# Reshaping a nanobody against an ImmA/IrrE peptidase

The target is an ImmA/IrrE family metallo-endopeptidase from Bacillales.

Target sequence: MDLEVDSKLQQITSTLQARAGSRVNVILESNFPGKRIAGGKYNMGTDTITMYIDEIKRQCKMLFKSLEYFYEYFTVVFAHELGHAEDQELEGLADRMDTAEDFERKQIALRIEENAWCIAKELIPDLDSNFIHEIIEESLLYYRDQVKTETVSVPACIIP

Starting nanobody, numbered sequentially like the target: EVQLVESGGGLVQPGGSLRLSCAASGFTLSRYPTAWFRQAPGKEREFVAESDTDGNIEYGASVVGRFTMSRDDSKNTVYLQMNSLRAEDTAVYYCAADIVPGFPGGVVYWGQGTLVTVSS

Predicted structure:
């Protein structure tokens, strides 16, 4: 990303960070360097959020077929990463996930994402609730399927 | 107390070799996708290599055939063997563990980086 920075994006991050009372470091970059899709990443080691602007645009187009709602979508993505940064359970959950067996790891990963969204929703009360809900449903789909699939595959016997 | 620590950087002549190490403490590297990235001055971070949890490794186009990633799970460490080094390989090299990969984003650990300088 060039040294030119969209001032509206900086205003969004500053506003939400102040609202959260957060001292997290915030970096804006053009592209996520890895193979996986990521609009943002929270680095637990340095307490830093990096936002990947071009990836966020791609995600916005994928979900909404245009960039009409780009600034709103950026706001939701940043709120989600702030949710990770301000989640007081995150370190404990990550520690448990490190040693847990496969099914419990999936449950913990879902919990980490649910925690982040719960915090994020409180930070963005002025955004349309249906807009936020659609993004949350898309975000949690994979994690919920992993837990639901494991649960459904376990035989249920109600009668002895 | 979670740490990722890179080491092995330094000054090397073009055509030379270096081996970087990334040692984890406080968590188990083999349980997460683990990757090497690099950042040259004035540029954004670039993908170098990644090992998935099954041990399959992918490389960035600019390094394939010259760099080899490996890991030693008994030492909780991943390595990057860099051969046939070029001036454009000069960068700070970071390792990262992808703790919660997600949409729209997730949680990661990055190390603090180790500087590799390739210069005559």
């Amino acid at each position: 990303m060039d040294l030119e920075v969209d001032s509206k994006l900086q205003q969004i991050t500053s506003t939400l960070q102040a609202r959260a009372g957060s001292r997290v470091n915030v970096i804006l970059e053009s592209n996520f360097p890895g193979k996986r899709i990521a609009g943002g990443k929270y680095n637990m080691g340095t307490d830093t959020i990096t936002m990947y602007i071009d990836e966020i645009k791609r995600q916005c187009k994928m979900l909404f077929k245009s960039l009409e709602y780009f600034y709103e979508y950026f706001t939701v993505v940043f709120a989600h990463e702030l949710g990770h940064a301000e989640d007081q359970e995150l370190e404990g959950l990550a520690d448990r996930m490190d040693t847990a067996e496969d099914f419990e790891r999936k449950q913990i990963a879902l919990r980490i994402e649910e925690n982040a969204w719960c915090i994020a929703k409180e930070l963005i009360p002025d955004l349309d609730s249906n807009f936020i809900h659609e993004i949350i449903e898309e975000s949690l789909l994979y994690y919920r399927d992993q837990v639901k699939t494991e649960t459904v595959s376990v035989p249920a016997c109600i009668i002895p | 107390e979670v740490q990722l620590v890179e080491s092995g950087g330094g000054l090397v002549q073009p055509g030379g070799s270096l081996r970087l190490s990334c040692a984890a403490s406080g968590f188990t590297l083999s349980r997460y996708p683990t990757a090497w990235f690099r950042q040259a001055p004035g540029k954004e971070r670039e993908f170098v290599a990644e090992s998935d949890t099954d041990g399959n490794i992918e490389y960035g186009a600019s390094v394939v055939g010259r760099f080899t990633m490996s890991r030693d799970d008994s030492k909780n460490t991943v390595y990057l063997q860099m051969n046939s080094l070029r001036a454009e390989d000069t960068a700070v090299y970071y390792c990262a563990a992808d703790i919660v990969p997600g949409f729209p984003g997730g949680v990661v650990y990055w190390g603090q980086g180790t500087l590799v300088t390739v210069s005559s």

None of these nanobodies has been made or tested, so all structures and binding effects are predictions.

1. What do Val100Lys and Gly102Asp do in the nanobody's CDR3 loop? Val100 rests against the target's Ile112, Glu113 and Tyr143, while Gly102 grazes Ile37 and Tyr143. The design is a much poorer predicted binder than the starting nanobody, which remains the reference. No reliable pose emerges to show why.

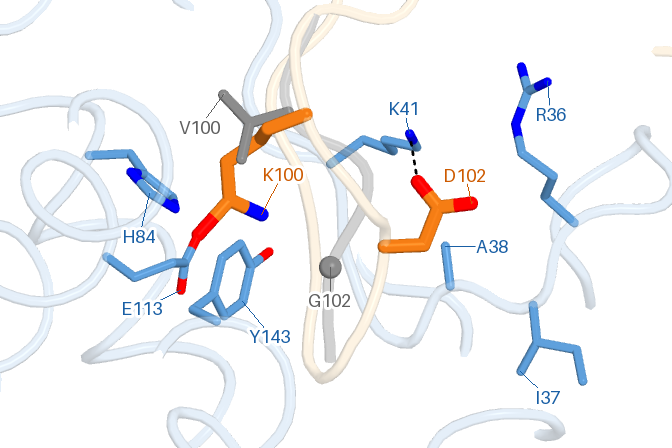
Val100Lys and Gly102Asp near the target's Glu113 and Tyr143, with old side chains gray, new ones orange and target residues blue. Throughout, dashed lines are the polar contacts of just the one model drawn; the text follows the consensus of the predictions, so the two can differ.

2. How about Thr28Leu in CDR1 with Gly106Val in CDR3? Thr28 hydrogen-bonds to the target's Asp98, and Gly106 pairs backbone to backbone with the target's Gly40 and Tyr42. This is a far poorer predicted binder, with no dependable pose. Leucine lacks threonine's hydroxyl, and branched valine may disturb the pairing, so either could be responsible.

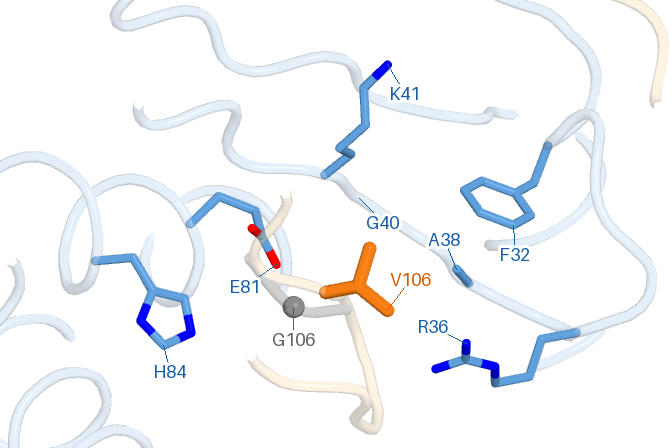
Gly106Val beside the target's Gly40, Lys41 and Glu81.

3. What happens with Gly106His and Val107Phe? Next to the backbone-paired Gly106, Val107 sits against the target's Met44, His84 and Leu90. The result is a much poorer predicted binder that cannot be placed with confidence. Adjacent rings may crowd this stretch, though that is conjecture.

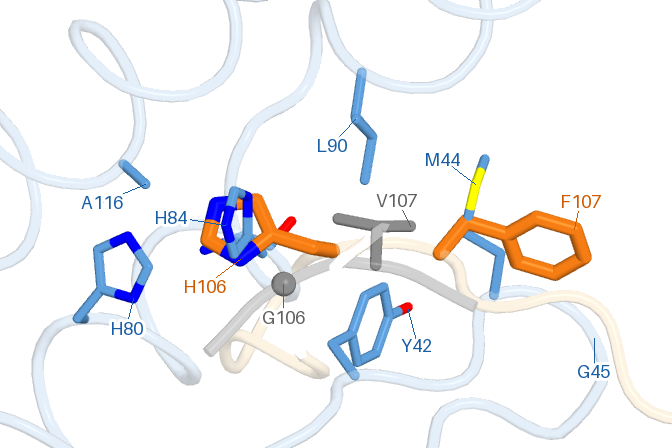
Gly106His and Val107Phe, laid onto the earlier design's pose, near the target's Tyr42, Met44, His84 and Leu90.

4. What follows from Phe103Arg, Pro104Phe and Val108Glu in CDR3? Phe103 lies against the target's Gln59, Met62, Leu63, Glu138 and Ser139, Pro104 against Val77, His80 and Trp117, and Val108 against Lys41 and Asn43. Together they give a better predicted binder, the new reference. Arg103 forms a salt bridge with Glu138, Phe104 settles among Leu63, Tyr73, Ile135, Glu138 and Ser139, and Glu108 keeps valine's contacts. The loop seems to gain a charge pair while still covering a hydrophobic patch, though no single replacement can be credited.

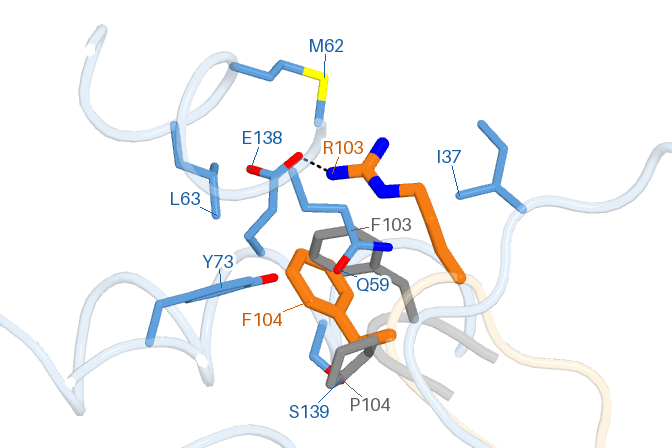
Pro104Phe and Phe103Arg among the target's Leu63, Tyr73, Glu138 and Ser139.

5. Where do Thr28Glu, Arg103Leu and Phe104Tyr lead? Thr28 bonds to the target's Asp98, Arg103 pairs with Glu138, and Phe104 adds backbone bonds to Gly39 and Gly40 to its packing. This design is a poorer predicted binder. Glu28 keeps only a backbone bond, Leu103 cannot make the salt bridge, and Tyr104 loses the bonds to those glycines. These lost polar links plausibly account for the decline.

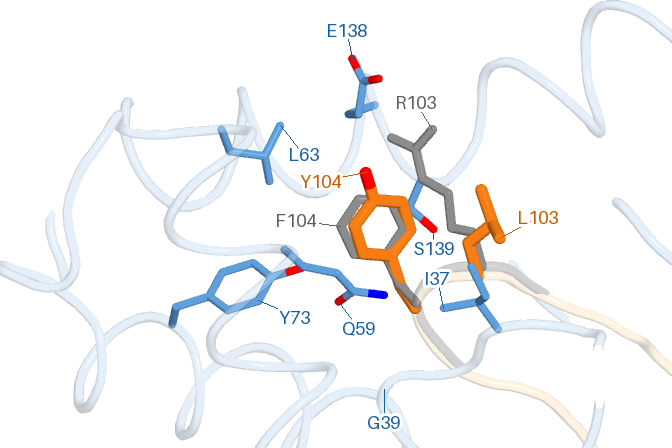
Phe104Tyr and Arg103Leu near the target's Gly39, Tyr73 and Glu138.

6. What about Phe27Val in CDR1 with Gly102Asp? Phe27 only brushes the target's Asp98, and Gly102 has slight contact with Ile37, Ala38, Lys41 and Tyr143. The design is a better predicted binder and becomes the reference. Val27 remains peripheral, while Asp102 hydrogen-bonds to Tyr143 despite lying near the like-charged Glu113. That bond is a likely contributor, although the replacements are not separated. Gly102Asp also appeared in design 1, so its surroundings seem to matter.

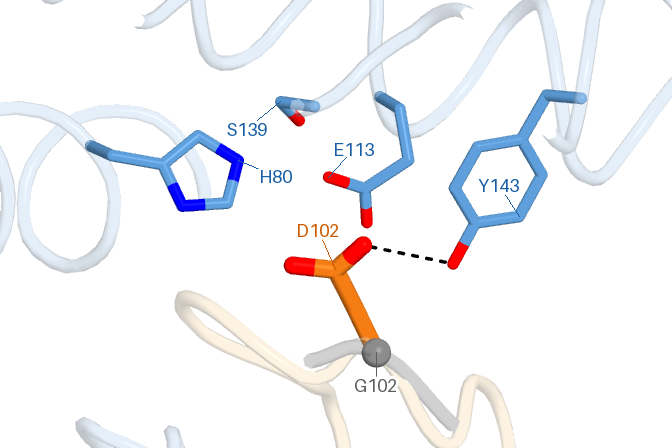
Gly102Asp beside the target's Glu113 and Tyr143.

7. How do Thr28Leu and Gly106Arg fare? Thr28 still holds the target's Asp98, and Gly106 bonds through its backbone to Gly40, Tyr42 and Glu81. They yield a far poorer predicted binder with no trustworthy pose. Arginine may be unwelcome near the target's Lys41, but Thr28Leu, shared with design 2, is equally suspect.

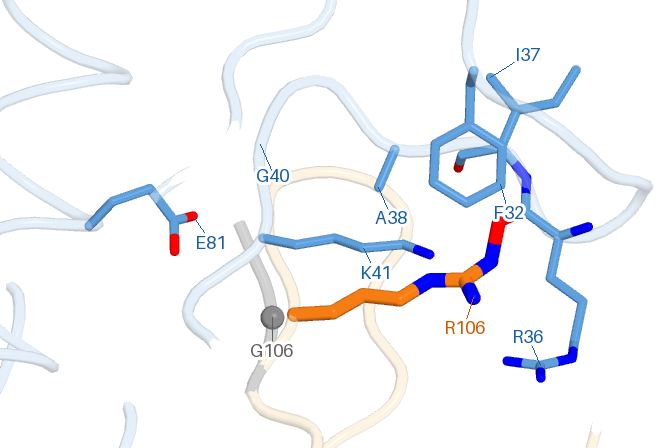
Gly106Arg near the target's Arg36, Lys41 and Glu81.

8. What comes of Arg31Tyr in CDR1 and Phe104Met? Arg31 bonds to the backbone of the target's Asp98 and Ala100, close to the like-charged Arg105, and Phe104 contacts Tyr73, Glu138 and Ser139. This is a comparable predicted binder, and the reference stays. Tyr31 gives up the hydrogen bonds but removes the repulsion, perhaps an even trade. Met104 retains the backbone bonds and touches Ile135, Glu138 and Ser139, suggesting that a flexible hydrophobe can stand in for the ring.

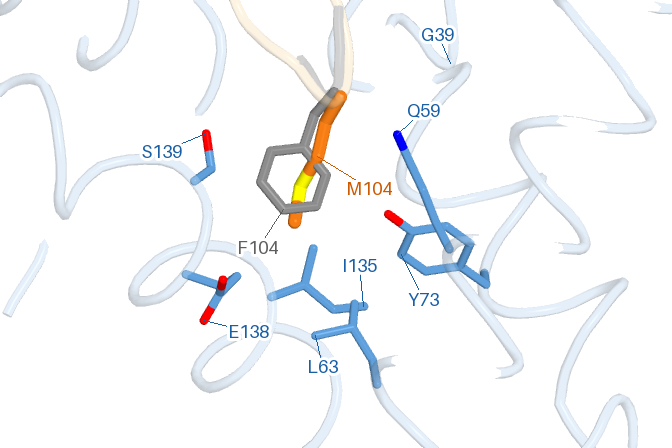
Phe104Met near the target's Tyr73, Ile135 and Ser139.

9. What is the effect of Phe104Glu with Gly105Ser? Phe104 covers the target's patch around Tyr73, and Gly105's backbone bonds to His84. The pair makes a much poorer predicted binder. Glu104 loses the packing and the backbone bond to Gly40, while Ser105 bonds to His80 instead of His84. An acid probably suits this partly hydrophobic site near Glu138 badly, though serine may share the blame.

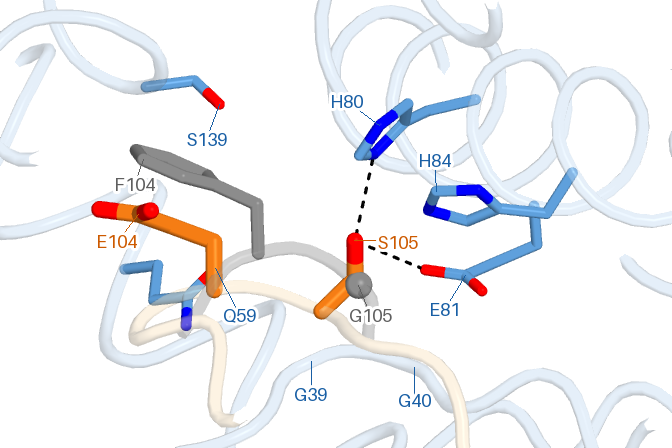
Phe104Glu and Gly105Ser near the target's Gly40, His80 and His84.

10. What changes with Ile99Lys and Asp102Ser in CDR3? Ile99 hardly reaches the target's Met97, whereas Asp102 hydrogen-bonds to Tyr143. A far poorer predicted binder results. Lys99 finds the backbone of the target's Ala94, but Ser102 merely rests on Tyr143, and the backbone bonds from Phe104 to Gly39 and Gly105 to His84 disappear. The loop may be less well seated.

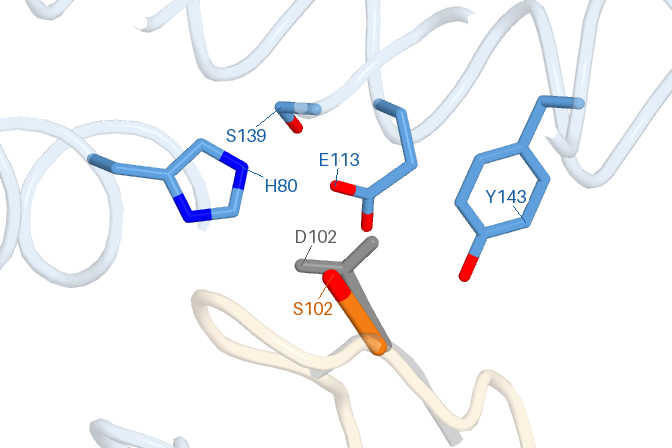
Asp102Ser beside the target's Glu113 and Tyr143.

11. And Tyr32Glu in CDR1 with Asp102Leu? Tyr32 leans on and hydrogen-bonds to the target's Asp98, as Asp102 does with Tyr143. This design is a much poorer predicted binder. Glu32 gains a salt bridge with the target's Arg105 but puts negative charge next to Asp98, and Leu102 touches Tyr143 without bonding. The bridge apparently cannot repay those costs.

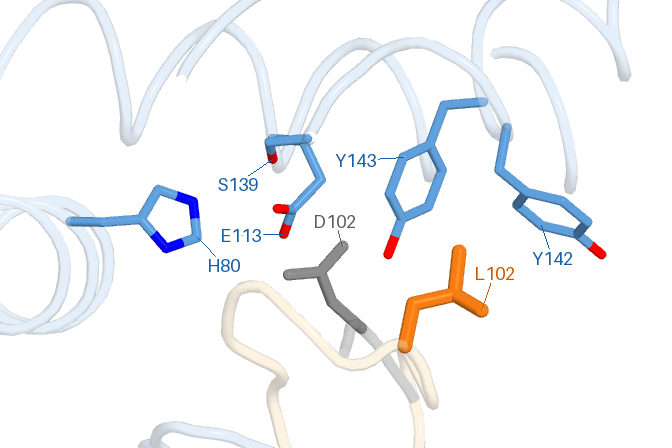
Asp102Leu near the target's Glu113, Tyr142 and Tyr143.

12. How does the loop respond to Arg103Gly and Gly105Trp? Arg103 links to the target's Gly39, Gln59 and Glu138, and Gly105 to His84. The outcome is a far poorer predicted binder. Trp105 packs widely, against Tyr73, Val77, His80, Trp117, Ile135 and Ser139, but the former links vanish, leaving Gly103 a backbone bond to Ala38. The added bulk seems not to compensate for the lost anchors.

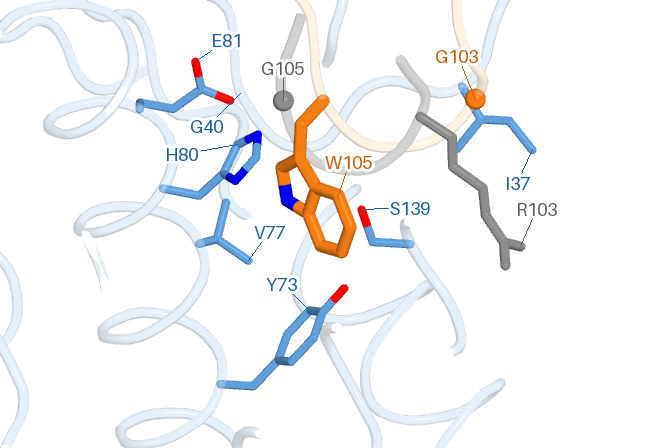
Gly105Trp and Arg103Gly near the target's Ile37, Tyr73, Val77 and His80.

13. What do Val100Lys and Val107Leu bring? Val100 contacts the target's Ile112, Glu113 and Tyr143, and Val107 contacts Met44, His84 and Leu90. This better predicted binder takes over as the reference. Lys100 keeps valine's partners, reaches Ala109, and adds a salt bridge to Glu113 and a hydrogen bond to Tyr143. Leu107 extends to Tyr42 and Ile112. Charge pairing and fuller packing could both help. Lys100 and Asp102 were also together in design 1, so the intervening replacements or Leu107 presumably let the loop accommodate them.

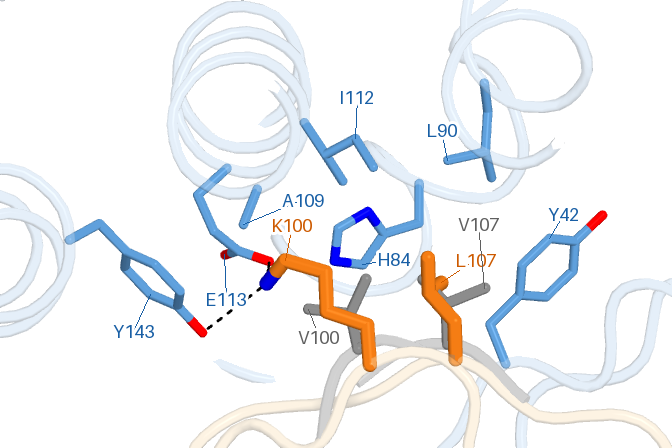
Val100Lys and Val107Leu near the target's Tyr42, Ile112, Glu113 and Tyr143.

14. What happens with Asp98Tyr and Gly106Asp in CDR3? The nanobody's Asp98 forms salt bridges with the target's Arg36 and Lys41, while Gly106 pairs with Gly40 and Tyr42. The design is a similar predicted binder, leaving the reference unchanged. Tyr98 trades its bridges for packing on Phe32 and Arg36, and Asp106 bridges to Lys41 with the backbone pairing intact. Gains may offset losses, and position 106 evidently can hold a side chain.

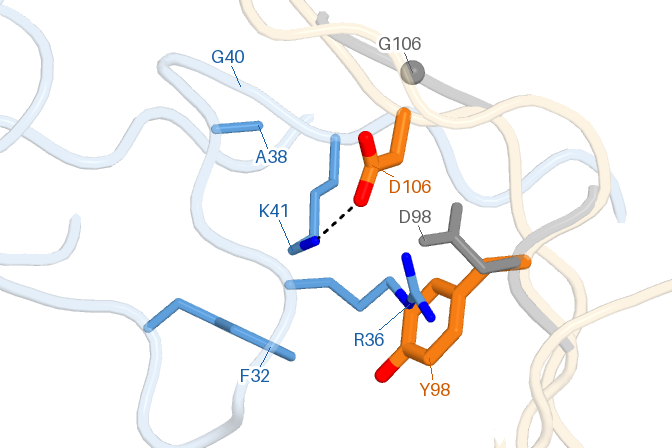
Gly106Asp and Asp98Tyr near the target's Phe32, Arg36 and Lys41.

15. How do Pro101Gln and Gly105Ile turn out? Pro101 rests on the target's Arg36, and Gly105's backbone now bonds to Glu81. They produce a poorer predicted binder. Gln101 hydrogen-bonds to Arg36, Ile37 and Lys41, but Ile105 swaps the backbone bond for packing on His80 and Glu81, and the nanobody's Asp98 loses its bridge to Lys41. Giving up proline's rigidity or glycine's compactness may unsettle the loop.

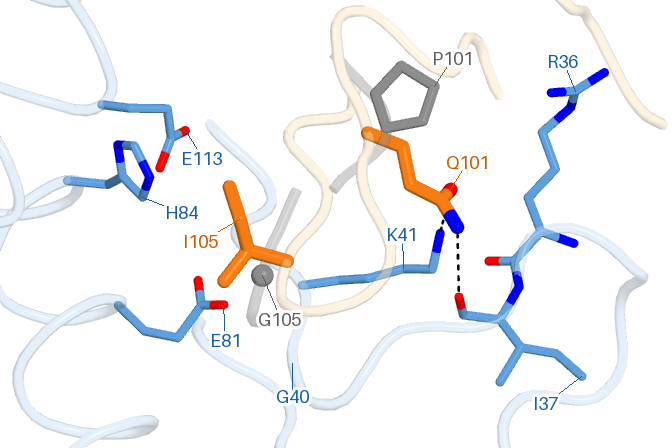
Gly105Ile and Pro101Gln near the target's Arg36, Lys41 and Glu81.

Design 13 is the best overall and a far better predicted binder than the start, with a confidently modelled interface. It carries Phe27Val, Val100Lys, Gly102Asp, Phe103Arg, Pro104Phe, Val107Leu and Val108Glu.

Final sequence: EVQLVESGGGLVQPGGSLRLSCAASGVTLSRYPTAWFRQAPGKEREFVAESDTDGNIEYGASVVGRFTMSRDDSKNTVYLQMNSLRAEDTAVYYCAADIKPDRFGGLEYWGQGTLVTVSS

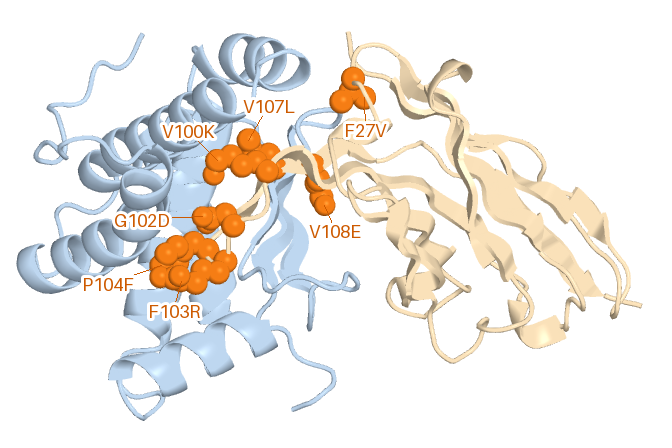
The final complex, with the target pale blue, the nanobody pale orange and side chains that differ from the start as orange spheres.

The predictions favor a CDR3 whose backbone pairs with the target from Gly39 to Met44. Along this loop, they favor lysine at 100 for the target's Glu113, aspartate at 102 for Tyr143, arginine at 103 for Glu138, phenylalanine or perhaps methionine at 104 near Ile135, and leucine at 107 between Tyr42 and Ile112. Glycine looks safest at 105, and glycine or possibly aspartate at 106. In CDR1, they favor keeping Thr28 and Tyr32 bonded to the target's Asp98.

Since replacements always came in groups, the cautions are tentative. The predictions argue against acids at 32 or 104, valine, histidine or arginine at 106, and trading the loop's backbone bonds for extra bulk.